The target is a carbohydrate-binding protein from a Bacillota bacterium.

Target sequence: MFKNGVLTPDMVSQGEPVTVEYDGLLSRCGADHIYLHYGFDGWHDSRTIPMSHRPVAGYMATVVADGSEEVNFCFKDSANNWDNNSGWNWNCKIK

Starting nanobody, numbered sequentially along the chain: QVQLQESGGGLVQPGGSLRLSCAASGTDFSLNAMGWYRQAPGKERELVASIFPDGIARYAESVEGRFTISRDNVKNTLYLQMNSLKPEDTAMYYCRDFYENSWGQGTQVTVSS

Co-folded model of the target and the binder:
Amino acid sequence: MFKNGVLTPDMVSQGEPVTVEYDGLLSRCGADHIYLHYGFDGWHDSRTIPMSHRPVAGYMATVVADGSEEVNFCFKDSANNWDNNSGWNWNCKIK
Amino acid sequence: QVQLQESGGGLVQPGGSLRLSCAASGTDFSLNAMGWYRQAPGKERELVASIFPDGIARYAESVEGRFTISRDNVKNTLYLQMNSLKPEDTAMYYCRDFYENSWGQGTQVTVSS
């Protein structure tokens, strides 16, 4: 599913890798380092990891769906600007 | 386009070993998380093991301690070393690229009891 510069699966199985691709607001504004901030089941056990820049495709990271209901995502740059989808954030369901 | 081709399957006795290979082309292999799935007759395809670009690996509970996933970023090849094989491991094994969301055609592993 593509929404506001973010591409993820709609749903994954528990324990399955989930690839998140980002070419949203922070990327378009020229950030040089972008991080994925993610958590589970309403932002529990949250963490922040760097995303890999691909020359043609934008930014990506792969995380494991270790929650029971959903993975929650948003993004930040190295200057603490956030892209949280205008407050909605993003999520991927876990079955 | 991305192509994934598995090899190394075959018939083996319980307790035996096999090493599966998956040759990848048409992608930046060293940047992609990769995995092995299997599908036994009448069952859904299940994740067996995954490996990230940095070499971190995860395993399904059913194969813990017996299977080892690895990658060779020079040869663009994914491996699955399968030891202490059981009849329950009989399945078609598939390679998956989690970035490209692409699959190989599969290689059959049969463990005779």

All structures and binding effects described here are computed predictions, not laboratory measurements.

The first design puts histidine in place of Arg58 in the binder's CDR2, and predicted affinity is higher. Arginine lies against target Val64 and forms a salt bridge with target Asp66. Histidine keeps only the Val64 contact, while binder framework residue Leu47 gains one with target Glu16. The salt bridge appears dispensable, and this design becomes the current lead.

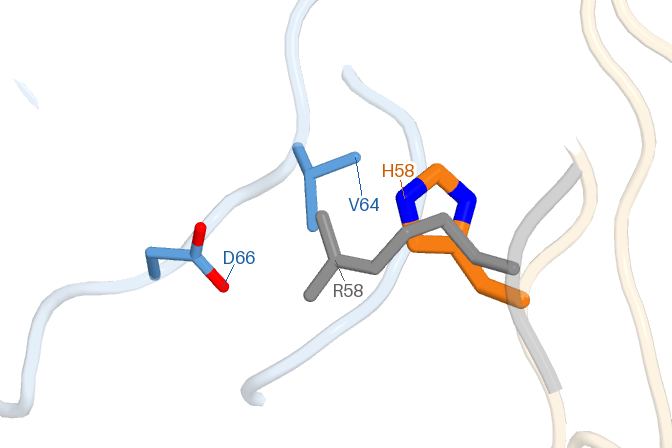
Histidine (orange) in place of Arg58 (gray), with target Val64 and Asp66 in blue. The close-ups each come from a single predicted structure, whose polar contacts are dashed; the description keeps to bonds found in a majority of the models.

Glutamate in place of Tyr99 in CDR3 is predicted to be beneficial. Tyrosine rests against target Glu21, Arg54 and Met60. Glutamate retains Met60, pairs with Arg54 and hydrogen-bonds to target Thr62, while binder Leu31 eases off Arg54. These polar interactions may suit the patch better than ring packing does. The substitution is carried forward.

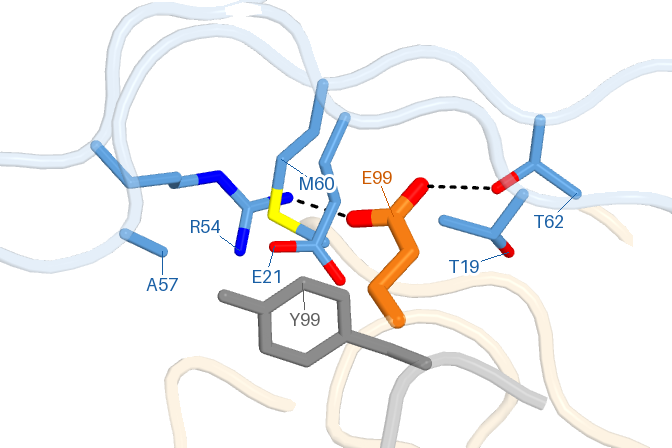
Glutamate in place of Tyr99, near target Glu21, Arg54, Met60 and Thr62.

With aspartate in place of Asn32 in CDR1, the predicted effect is neutral. A hydrogen bond to target Arg54 becomes a salt bridge, but binder Glu99 loses its own bridge to that arginine, suggesting that the two acids compete for one partner. Asn32 stays.

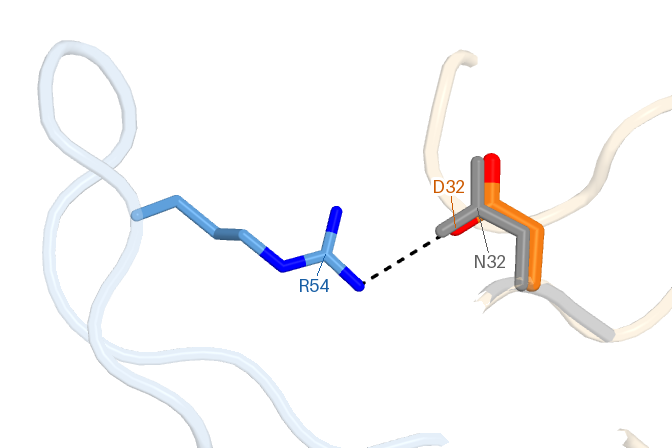
Aspartate in place of Asn32, beside target Arg54.

Arginine in place of Leu31 and valine in place of Ala33 come together in CDR1, and the modelled interface improves. Alanine touches only target Thr62, whereas valine also reaches target Pro17, which binder Phe52 stops contacting. Leucine grazes target Arg54, and arginine brings a like charge near it, normally a liability. Valine's added packing is a plausible explanation, but neither substitution is tested alone. Both join the current lead.

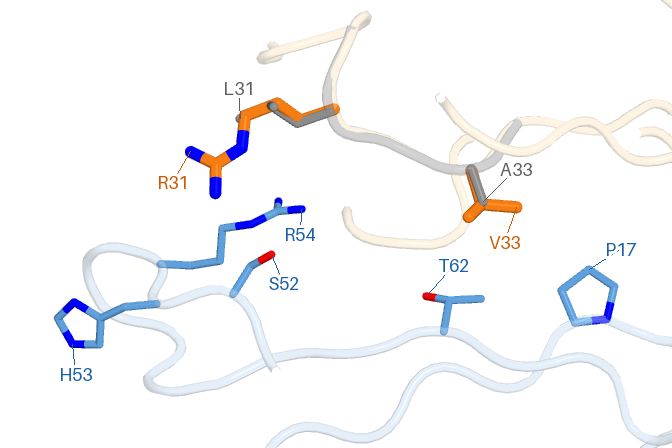
Arginine in place of Leu31 and valine in place of Ala33, near target Pro17, Arg54 and Thr62.

Valine in place of Ile56 in CDR2 leaves predicted affinity about the same. Neither side chain makes a consistent contact with the target, so removing a methyl group probably matters little. The current lead is unchanged.

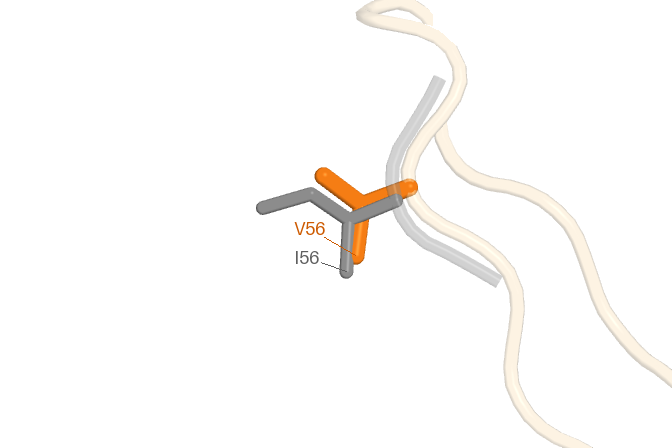
Valine in place of Ile56, with no target residue close enough to show.

Glutamate in place of Phe52 in CDR2 is predicted to be strongly deleterious. The ring covers target Thr62 and Val64, and with glutamate the nanobody cannot be placed reliably. A charged group is probably a poor match for this largely nonpolar contact. Phe52 is retained.

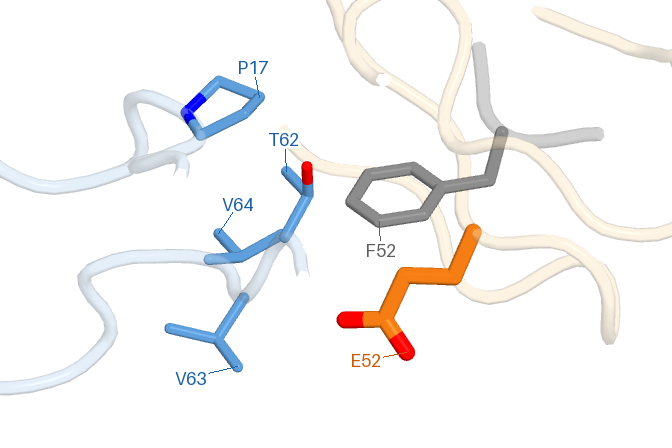
Glutamate in place of Phe52, with target Pro17, Thr62, Val63 and Val64.

With serine in place of Glu99 in CDR3, the modelled interface deteriorates sharply. Glutamate packs against target Met60 and hydrogen-bonds to target Thr62, while serine only brushes these and target Arg54, probably because it is too short. On the binder, Asn32 loses its bond to Arg54, Arg31 no longer sits near that charge, and Phe52 trades Thr62 for target Pro17. A new salt bridge from binder Glu100 to Arg54 and a hydrogen bond from binder Asn101 to target Glu21 do not compensate, so Glu99 stays.

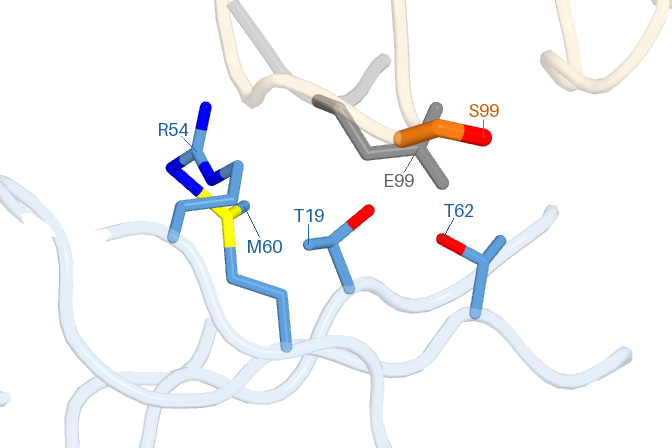
Serine in place of Glu99, with target Thr19, Arg54, Met60 and Thr62.

A design with asparagine in place of Glu99 is expected to be a much weaker binder and is set aside. It yields no dependable pose in which to look for glutamate's contacts with target Met60 and Thr62. Asparagine is polar but shorter and uncharged, which suggests that reach, charge or both matter here.

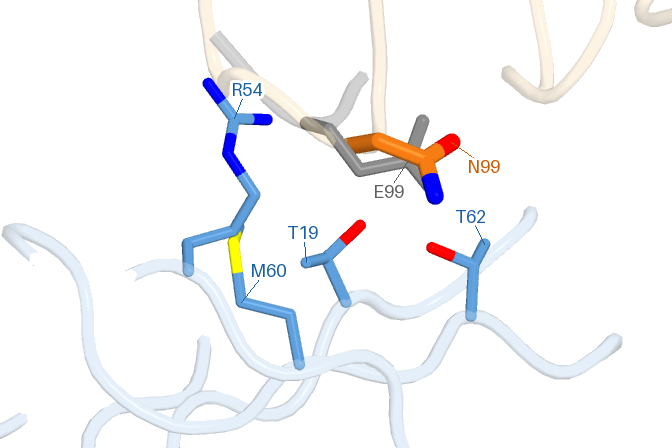
Asparagine in place of Glu99, with target Thr19, Arg54, Met60 and Thr62.

Leucine in place of Phe52 gives far lower predicted affinity. The packing against target Thr62 and Val64 disappears, as does the salt bridge between binder Arg96 and target Glu16. Hydrophobicity alone seems insufficient, and the broad, flat ring may be what fits. The current lead keeps phenylalanine.

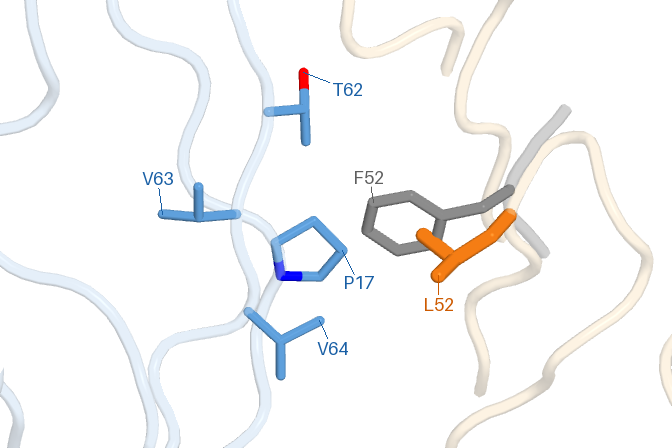
Leucine in place of Phe52, with target Pro17, Thr62, Val63 and Val64.

Combining valine in place of Ile56 in CDR2 with tyrosine in place of Phe98 in CDR3 has a negative predicted effect. Position 56 remains out of contact, and tyrosine reproduces phenylalanine's packing against target Pro17 and its backbone hydrogen bond to target Thr19. Since the valine alone is neutral, the added hydroxyl is the likelier cause, although the contacts do not show why. Neither substitution is kept.

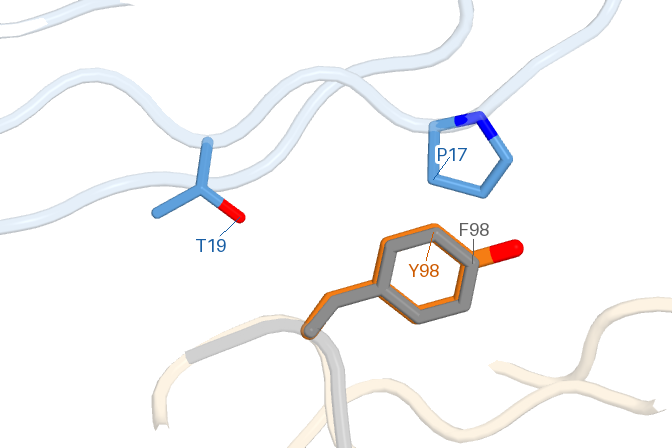
Tyrosine in place of Phe98, beside target Pro17 and Thr19.

When arginine in place of His58 accompanies tyrosine in place of Phe98, predicted affinity is lower. Arginine keeps the contact with target Val64 and restores the salt bridge to target Asp66, while tyrosine preserves the contacts with target Pro17 and Thr19. These contacts do not explain the decline. Earlier designs cast doubt on both residues, but their shares cannot be separated, and both are dropped.

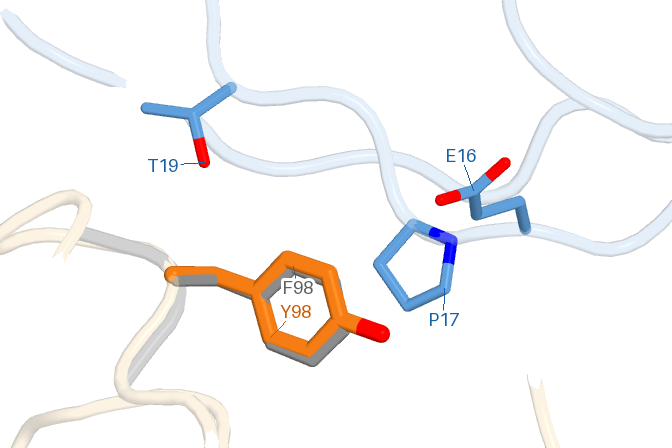
Tyrosine in place of Phe98, with target Glu16, Pro17 and Thr19.

For leucine in place of Phe98, the predicted effect is strongly negative. Phenylalanine lies against target Pro17 with a backbone bond to target Thr19, whereas the leucine design has no reliable bound arrangement. Aromatic rings often stack well on proline, and leucine may be unable to replace that interaction. Phe98 remains.

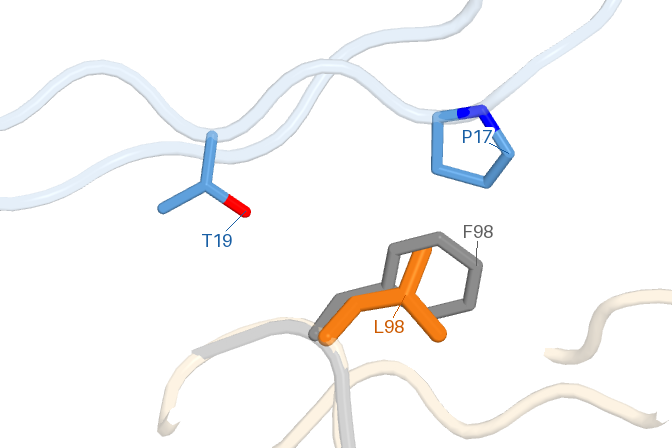
Leucine in place of Phe98, overlaid on the current lead's pose with target Pro17 and Thr19.

Serine in place of Phe52 makes the modelled interface deteriorate severely. Serine holds no lasting contact where the ring meets target Thr62 and Val64, and a new contact between binder Leu47 and target Pro17 does not offset this. A small polar group probably leaves the patch uncovered. The design is not adopted.

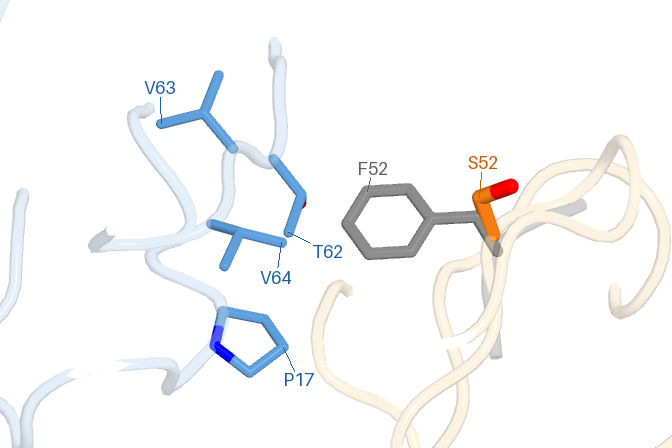
Serine in place of Phe52, with target Pro17, Thr62, Val63 and Val64.

With isoleucine in place of Ser50 in CDR2, the nanobody is expected to be a far weaker binder. Serine sits against target Pro17, and the isoleucine design finds no convincing pose. The bulkier, branched side chain may crowd the proline, so serine stays.

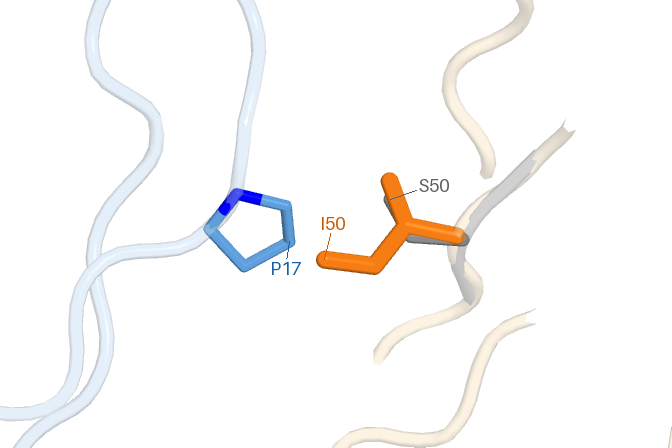
Isoleucine in place of Ser50, overlaid on the current lead's pose with target Pro17.

Glycine in place of Ser50 is predicted to be highly deleterious. Removing the side chain removes the contact with target Pro17 and may also loosen the backbone. Taken with the isoleucine result, this suggests a small space that needs to be filled. The current lead stands.

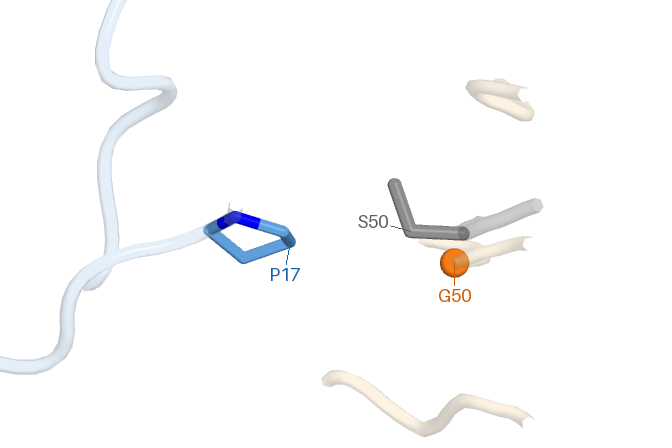
Glycine in place of Ser50, beside target Pro17.

Tyrosine in place of His58, together with tyrosine in place of Glu99, gives much lower predicted affinity. Position 58 still meets target Val64. Tyr99 lies against target Arg54, Met60 and Thr62 but lacks glutamate's hydrogen bond to Thr62. That agrees with the earlier preference for glutamate, though Tyr58 may also contribute. Neither is carried forward.

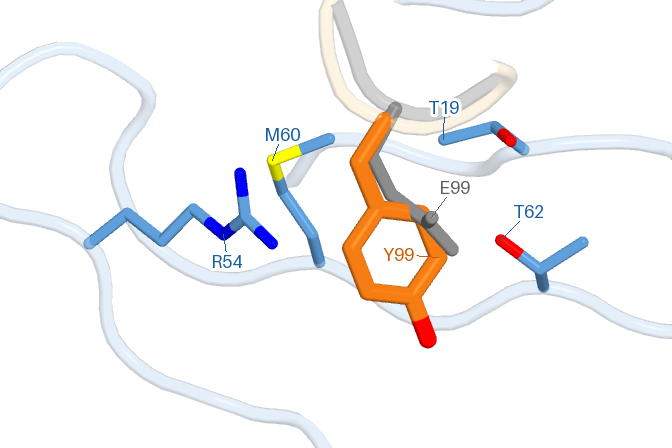
Tyrosine in place of Glu99, with target Thr19, Arg54, Met60 and Thr62.

Phenylalanine in place of Val33 in CDR1 has a large negative predicted effect. Valine fits against target Pro17 and Thr62, while the phenylalanine design cannot be positioned with confidence. A site that accommodates alanine or valine may lack room for a ring. Val33 is retained.

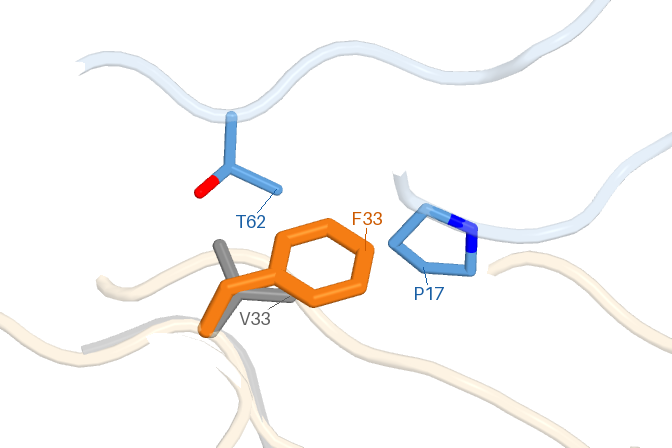
Phenylalanine in place of Val33, overlaid on the current lead's pose with target Pro17 and Thr62.

The best design overall carries arginine in place of Leu31, valine in place of Ala33, histidine in place of Arg58 and glutamate in place of Tyr99. It is expected to be a much stronger binder than the starting nanobody, although confidence in its modelled interface is only moderate.

Final sequence: QVQLQESGGGLVQPGGSLRLSCAASGTDFSRNVMGWYRQAPGKERELVASIFPDGIAHYAESVEGRFTISRDNVKNTLYLQMNSLKPEDTAMYYCRDFEENSWGQGTQVTVSS

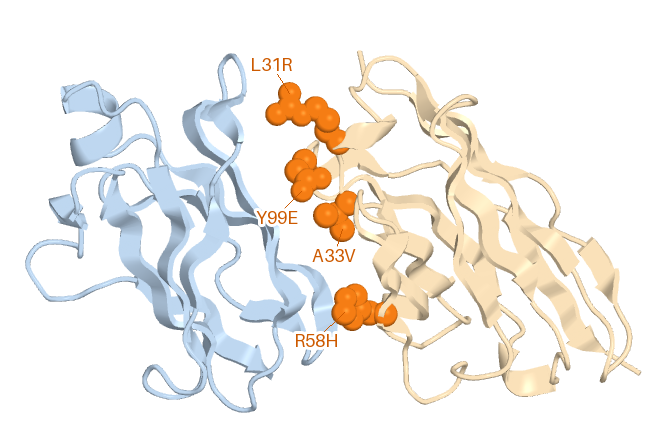
The whole final complex, with the target pale blue, the binder pale orange and the substituted side chains as orange spheres.

The predictions favor a binder that fits closely around target Pro17, Thr62 and Val64. That means phenylalanine at binder positions 52 and 98, a small serine at 50 and a compact hydrophobic residue such as valine at 33, whose benefit is seen only alongside Arg31. Glutamate is preferred at 99, where it reaches target Met60 and Thr62, and histidine is preferred to arginine at 58. The best design also has binder Tyr37, Leu47 and Arg96 against target Glu16, though these positions are never varied. Binder position 32 accepts asparagine or aspartate opposite target Arg54, and 56 tolerates valine.

The predictions argue against losing either aromatic ring, placing bulky residues at 33 or 50, removing the side chain at 50, shortening the one at 99 and, probably, adding a hydroxyl at 98. They also give little reason to pursue a salt bridge for its own sake, since neither the one from position 32 nor the one from position 58 comes with higher predicted affinity.